# Nanobody substitutions at the surface of a RelE/ParE family toxin

The target was a type II toxin-antitoxin system RelE/ParE family toxin from Paratractidigestivibacter sp.

Target sequence, possibly one domain of the protein: MAFNVEVSNEFQANYIEASDYLVRCNESGKAVANLAADVEGLMHLLAEFPRMYPVREEESRKAGIELRATAAGRYILCYHVGEWTVHLYALRHQLPDPGAADWAALAGE

Starting nanobody, numbered sequentially along the chain: EVQLVESGGGLVQAGESLRLSCAASGSISDITLMGWYRQPPGKQREGVAAITSGGQIGYAESVKGRFAISKANAKNTVYLQMNSLRPEDTAVYYCKVATRYNEYWGQGTQVTVSS

Co-folded model of the target and the binder:
């Protein structure tokens, strides 16, 4: 039985920010369309395979909830698996193997 | 009208391999996901493997490391390479193609693995 997929307020805000950033950086409408397709495809995928991707232990401890993550193009999609529902938790820009400092700056307030 | 054409099923011995393919015919745009599902005898249909338009791949736990999904975008075709087959892989295998507003299914191909 497939899980329901629900989008949190934080994820929606992250998604809007990512879309606005792609428009502002002179990226074509193609980049925005690709992000949309990636997120929609992942919603379908996670409905069938909610526990496919590993638990992110550090982020889970900070958030106080079990979080998993996978790539959505240049972004990282974080989600939580409930009893019958996948909760999309956050969408964060993926940084190439940098120090943790840049990662922590996106987690503020 | 869109139709999915499946091929590659059959009867094999445990430990052998099969490769399934599924081609979407007709005009189809905005594919978001292509995948494979199976229905074992007397059981509910279950997801086996799927690949998104962005290249993200998921596998059922029971097939990880043995099955590999891939796609050919220019042909709207999805493949499932099934290695190290076991009797419990016996099922009717169905192809699925999802777009933004629609979902398409193949008619199914039988895979039977004897011990």
């Amino acid at each position: 039985m497939a899980f329901n997929v629900e989008v949190s307020n934080e994820f929606q805000a992250n998604y809007i920010e990512a879309s606005d950033y792609l428009v502002r950086c002179n990226e074509s409408g193609k980049a925005v369309a690709n992000l949309a397709a990636d997120v929609e495809g992942l919603m379908h995928l996670l409905a069938e395979f909610p526990r496919m991707y590993p638990v992110r232990e550090e982020e889970s401890r900070k958030a106080g909830i079990e979080l998993r993550a996978t790539a959505a193009g240049r972004y990282i999609l974080c989600y939580h698996v409930g009893e019958w529902t996948v909760h999309l938790y956050a969408l964060r820009h993926q940084l190439p193997d940098p120090g943790a400092a840049d990662w922590a700056a996106l987690a503020g307030e | 009208e869109v139709q999915l054409v499946e091929s590659g099923g059959g009867l094999v011995q445990a430990g052998e391999s099969l490769r399934l393919s599924c081609a979407a015919s007709g005009s189809i745009s905005d594919i978001t996901l292509m995948g494979w599902y199976r229905q074992p005898p007397g059981k509910q249909r279950e997801g086996v493997a799927a690949i998104t338009s962005g290249g993200q791949i998921g596998y059922a736990e029971s097939v990880k490391g043995r099955f590999a999904i891939s796609k050919a975008n220019a042909k709207n075709t999805v493949y499932l390479q099934m290695n190290s087959l076991r009797p419990e892989d016996t099922a009717v295998y169905y192809c699925k193609v999802a777009t933004r507003y629609n979902e398409y299914w193949g008619q199914g191909t039988q895979v039977t693995v004897s011990s």

All structures and binding outcomes here were computed, and none was measured in an experiment.

## CDR2 and CDR1 along the target helix

The first design changed the binder's Gly58 to Ile, at a CDR2 position that only grazed the target's Leu45, Phe49 and Met52. Relative to the starting nanobody, its parent, predicted binding deteriorated sharply. The complex could no longer be modeled with confidence, leaving no new contacts to interpret. The hydrophobic neighbors might seem to suit isoleucine, but there may have been too little room for it.

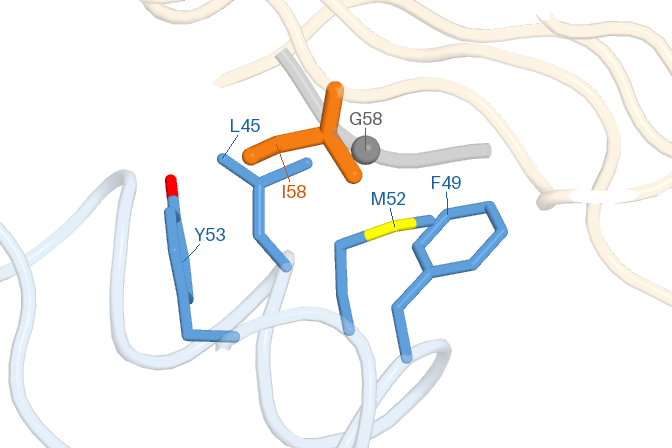
Gly58 to Ile near the target's Leu45, Phe49, Met52 and Tyr53, with the old residue gray, the new one orange and target residues blue. In every panel, a dashed line is a polar contact in that particular model; the discussion ignores those that don't recur across predictions.

In CDR1, Thr32 to Val replaced a residue that rested against the target's Glu40. When this substitution was introduced, predicted binding was greatly improved, and the design became the parent. Val32 touched the target's Ala37 and Gly41 as well as Glu40. Exchanging a hydroxyl for a methyl probably suited this flat, largely nonpolar patch of helix. Elsewhere, the binder's Gln56 gained a hydrogen bond to Thr70, its Arg100 a salt bridge with Glu40, and its Glu103 a contact with His44.

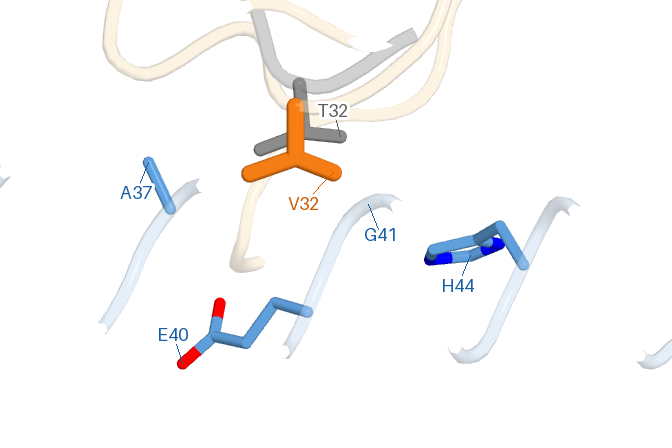
Thr32 to Val beside the target's Ala37, Glu40, Gly41 and His44.

Gln56 to Lys altered a CDR2 residue that lay against the target's Leu42 and hydrogen-bonded to Thr70 and the backbone of Ala71. Against the parent, this was predicted to make a better binder, and it was carried forward. Lys56 gave up the Ala71 bond, kept the Leu42 and Thr70 interactions and reached the target's Tyr53, which also formed a hydrogen bond with the binder's Ile57 backbone. Lysine's long chain may have covered nonpolar surface while leaving its charged tip exposed.

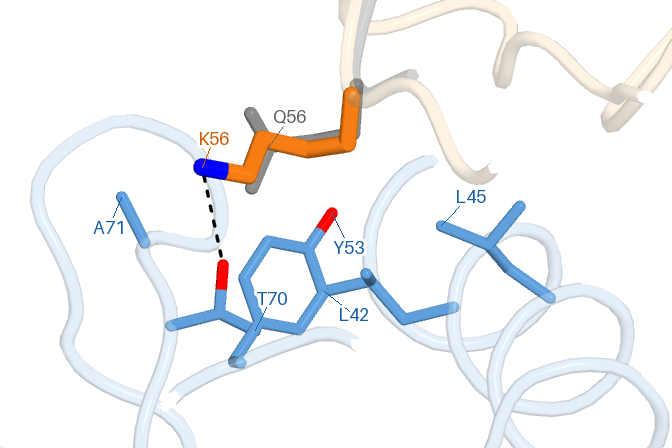
Gln56 to Lys among the target's Leu42, Leu45, Tyr53, Thr70 and Ala71.

Next door, Ile57 to Met changed the residue making that backbone bond to the target's Tyr53. When it was modeled, the complex was essentially unaffected, and the parent was retained. Met57 made the same bond, as might be expected of an interaction that did not use the side chain.

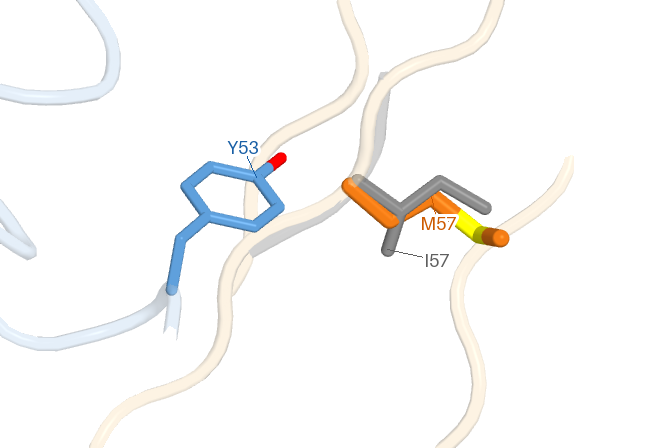
Ile57 to Met near the target's Tyr53.

Gly54 to Ala added a methyl group where CDR2 brushed the target's Asp38. Predicted binding was on par with that of the parent, so glycine stayed. Ala54 remained just as peripheral. The binder's Lys56 and Ile57 both lost their interactions with the target's Tyr53, which suggested that these contributed little.

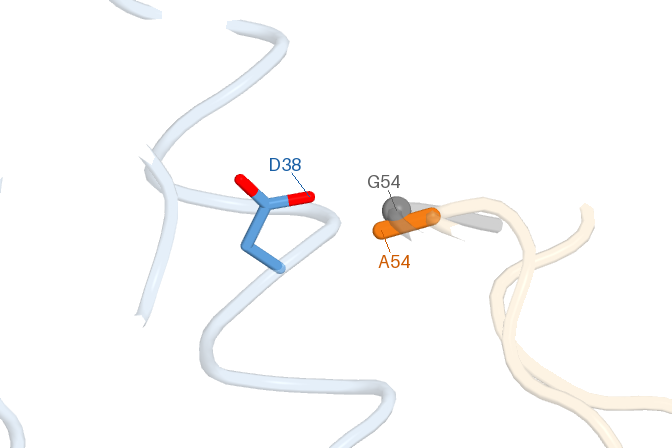
Ala in place of Gly54, beside the target's Asp38.

Back in CDR1, Leu33 to Phe enlarged a side chain seated against the target's His44 and Leu45. Relative to the parent, predicted binding improved, and this design became the new parent. Phe33 had the same partners, so the gain may have come from a broad ring fitting them more closely. It came even though the binder's Lys56 lost its interactions with Tyr53 and Thr70, and its Ile57 lost the bond to Tyr53.

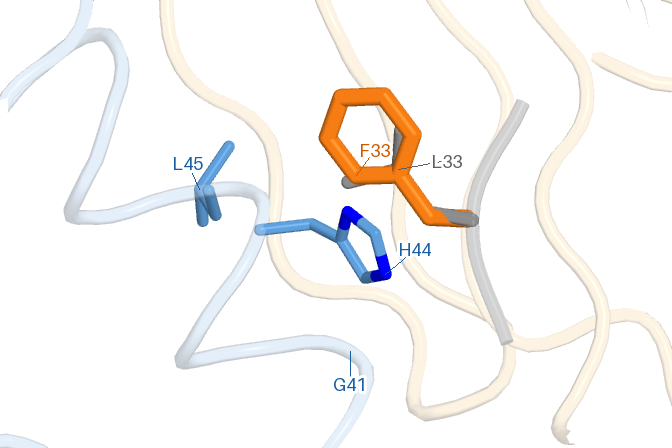
Leu33 to Phe against the target's Gly41, His44 and Leu45.

## Binder positions 58 and 56

Gly58 to Arg put a long, charged side chain where glycine skimmed the target's Leu45, Phe49 and Met52. Once it was introduced, predicted binding was greatly weakened, and it was dropped. Arg58 pressed against Phe49 and Met52, but the binder's framework Tyr37 lost its hydrogen bond to the target's Glu48, and its Glu103 left His44. The added bulk may have shifted the nanobody off its seat.

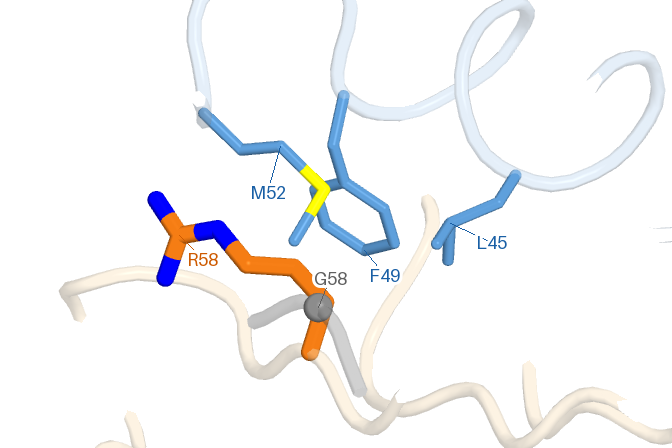
Gly58 to Arg facing the target's Leu45, Phe49 and Met52.

Lys56 to Val shortened a side chain that now lay against the target's Leu42 and Ala71. Against the parent, this was predicted to leave a poorer binder, so lysine was kept. Val56 touched Leu42 and Leu45 but no longer Ala71. Glutamine and lysine had both reached the target strand carrying Thr70 and Ala71, and valine was probably too short to do so.

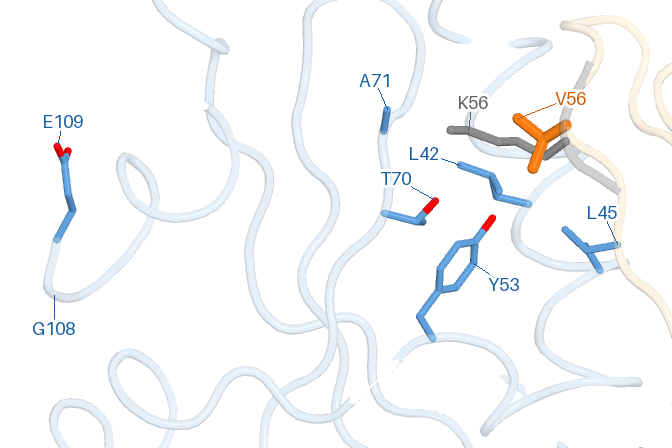
Lys56 to Val, with the target's Leu42, Leu45, Tyr53, Thr70 and Ala71 among the residues drawn.

Gly58 to Trp replaced glycine's faint contact with the target's Leu45, Phe49 and Met52 with a large ring system. In the model, the complex was destabilized, and the design was set aside. Trp58 leaned on Phe49 and Met52, while the binder's Lys96 gained a salt bridge with Glu48 and its Lys56 a hydrogen bond to Thr70. These may have partly offset the crowding, since the loss was smaller than with isoleucine or arginine.

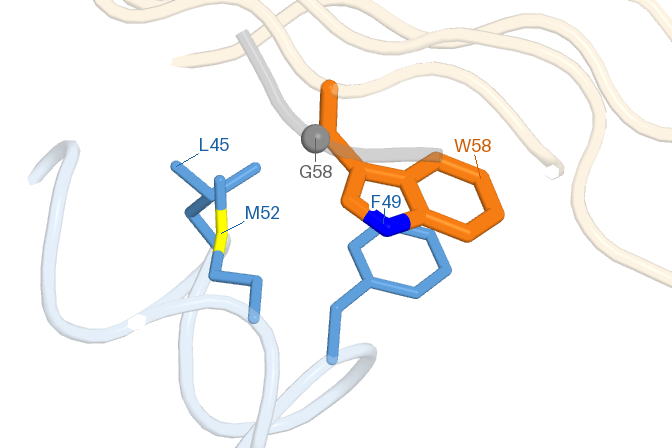
Trp in place of Gly58, near the target's Leu45, Phe49 and Met52.

Gly58 to Phe offered a smaller ring to the same lightly touched target residues. Predicted binding was far worse than that of the parent, which again stood. Phe58 met Phe49 and Met52, and the binder's Lys56 bonded to Thr70, but Lys56 also left Leu42 and the binder's Tyr37 lost its bond to Glu48. The penalties at position 58 did not follow size. The simplest inference was that it needed glycine's compactness or backbone freedom.

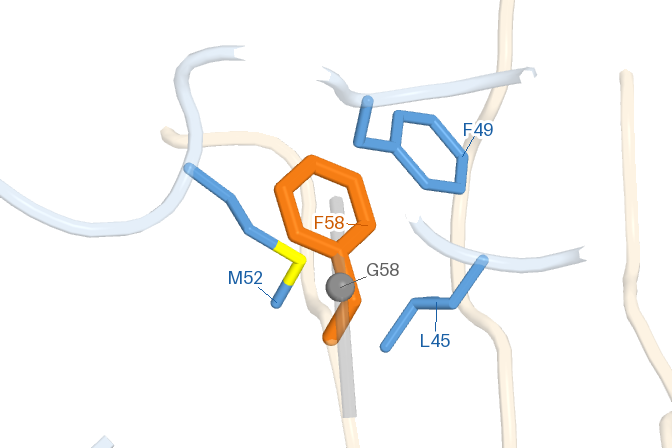
Gly58 to Phe next to the target's Leu45, Phe49 and Met52.

## CDR3 and the rim of CDR2

In CDR3, Arg100 to Ser removed a side chain that lay along the target's Glu40 and formed a salt bridge with it. Relative to the parent, predicted binding was essentially unchanged, and the substitution was not adopted. Ser100 hydrogen-bonded to Glu40, and the binder's Lys56 bonded to Thr70. The salt bridge may have been worth little, as is common where water competes for both charges.

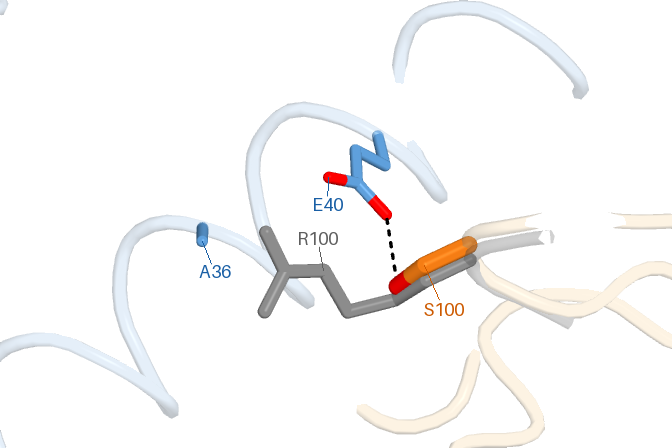
Arg100 to Ser near the target's Ala36 and Glu40.

Ile57 to Trp enlarged a CDR2 residue that, in this parent, only brushed the target's Met52. With tryptophan introduced, predicted binding was left about the same, and isoleucine stayed. Trp57 rested on Met52 and made the backbone bond to Tyr53, while the binder's Lys56 regained Tyr53 and Thr70. These additions brought no clear benefit, perhaps because they lay at the edge of the interface.

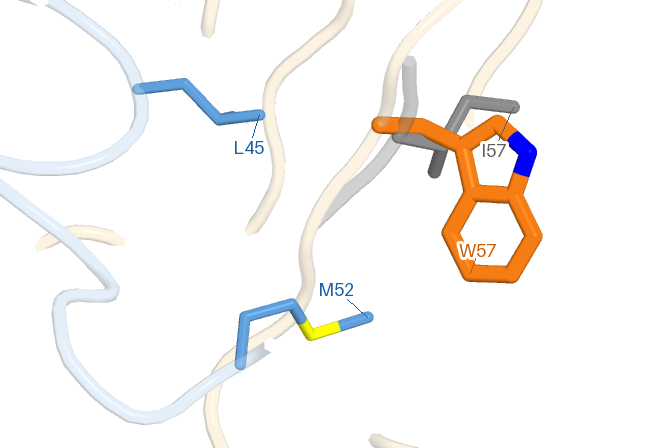
Ile57 to Trp beside the target's Leu45 and Met52.

Glu103 to Asn shortened and neutralized a CDR3 side chain that leaned on the target's His44. Against the parent, this was predicted to leave an equivalent binder, and it was not kept. Asn103 hardly reached His44, so glutamate's contact and charge were probably minor contributors.

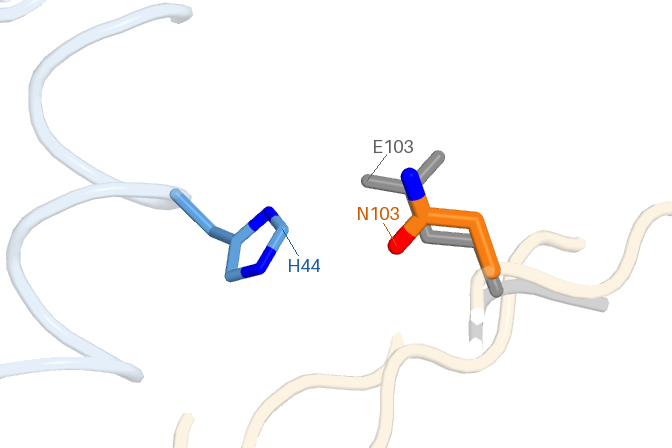
Glu103 to Asn near the target's His44.

Ser53 to Pro altered a CDR2 residue in glancing contact with the target's Ala37. When it was modeled, the complex was destabilized, so serine remained. Pro53 had no consistent target partner. The binder's Lys56 gained the Thr70 bond but lost Leu42, and its Glu103 lost His44. Proline restricts the backbone and lacks an amide hydrogen, so it may have distorted the loop.

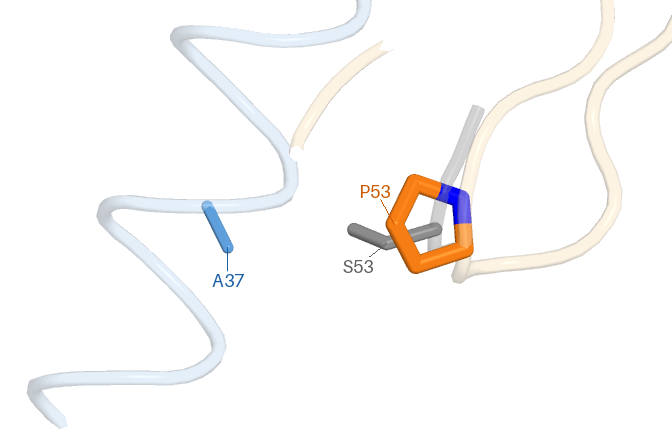
Pro in place of Ser53, near the target's Ala37.

Arg100 to Lys kept the positive charge of the CDR3 residue paired with the target's Glu40. Predicted binding was on par with that of the parent, which was retained. Lys100 formed no salt bridge and only grazed Glu40. Together with the serine result, this suggested that the ion pair was dispensable.

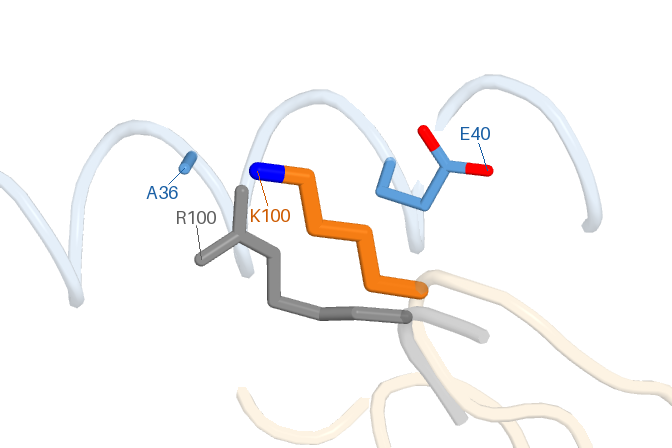
Arg100 to Lys beside the target's Ala36 and Glu40.

Gly54 to Asn placed an amide where CDR2 just reached the target's Asp38. Relative to the parent, predicted binding held steady, and the substitution was not carried forward. Asn54 lay against Asp38 and hydrogen-bonded to it. The new bond may simply have replaced bonds to water, leaving asparagine as neutral as alanine had been.

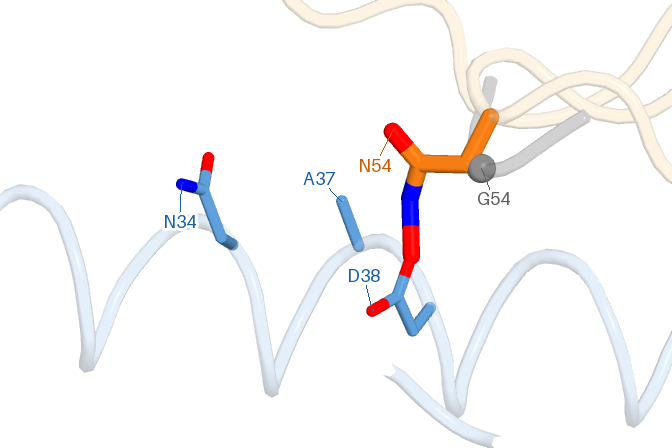
Gly54 to Asn near the target's Asn34, Ala37 and Asp38.

Tyr59 to His exchanged a CDR2 ring that skimmed the target's Phe49 for a smaller one. With histidine in place, predicted binding was essentially unchanged, and tyrosine stayed. His59 touched the target's Met52, the binder's Lys56 regained Tyr53 and Thr70, and its Ile57 bonded to Tyr53. As with tryptophan at position 57, extra contacts along this edge appeared to add little.

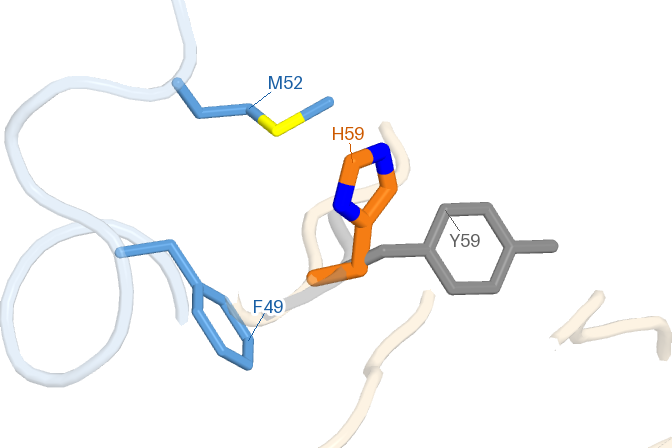
Tyr59 to His beside the target's Phe49 and Met52.

Ser53 to Ile brought a branched, nonpolar side chain to the CDR2 position that grazed the target's Ala37. Against the parent, it was predicted to bind about equally well, and it was not adopted. Ile53 made fuller contact with Ala37. The position evidently had room, which pointed to backbone constraint as the likelier cause of proline's penalty.

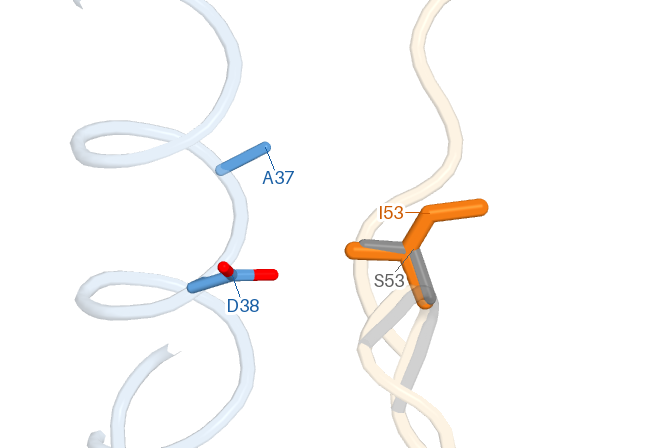
Ser53 to Ile near the target's Ala37 and Asp38.

## The interface as a whole

The best design combined Thr32 to Val, Gln56 to Lys and Leu33 to Phe. It had a confidently modeled interface and was predicted to bind far better than the starting nanobody.

Final sequence: EVQLVESGGGLVQAGESLRLSCAASGSISDIVFMGWYRQPPGKQREGVAAITSGGKIGYAESVKGRFAISKANAKNTVYLQMNSLRPEDTAVYYCKVATRYNEYWGQGTQVTVSS

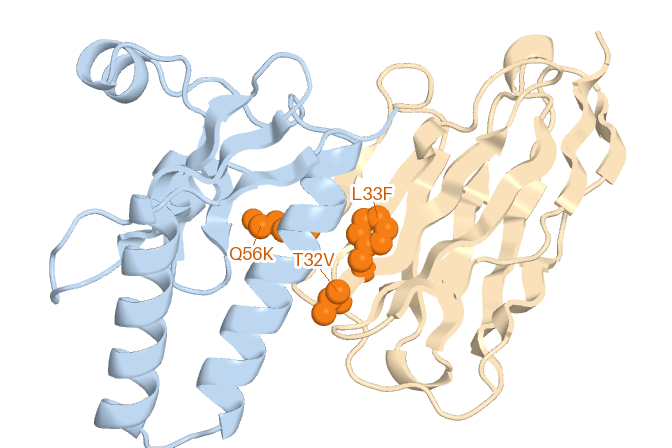
The final complex, with the target pale blue, the binder pale orange and the side chains that differ from the start shown as orange spheres.

The predictions favored close, mostly nonpolar contact with the target helix from Ala37 to Glu48. Binder position 32 did best with a small hydrophobic residue over the target's Ala37, Glu40 and Gly41, and position 33 with an aromatic ring against His44 and Leu45. Position 56 favored a long side chain, lysine among those tried, spanning the target's Leu42 and Ala71. The binder's Thr52 on Gly41 and Leu45, Ala98 on His44 and Tyr37 bonded to Glu48 completed the core, though none was varied.

Binder positions 54, 57, 59, 100 and 103 tolerated the substitutions tried, and adding or removing polar bonds there made little predicted difference. The predictions argued against proline at position 53, a short branched residue at 56 and, above all, a large side chain in place of Gly58, however inviting the target's Phe49 and Met52 looked.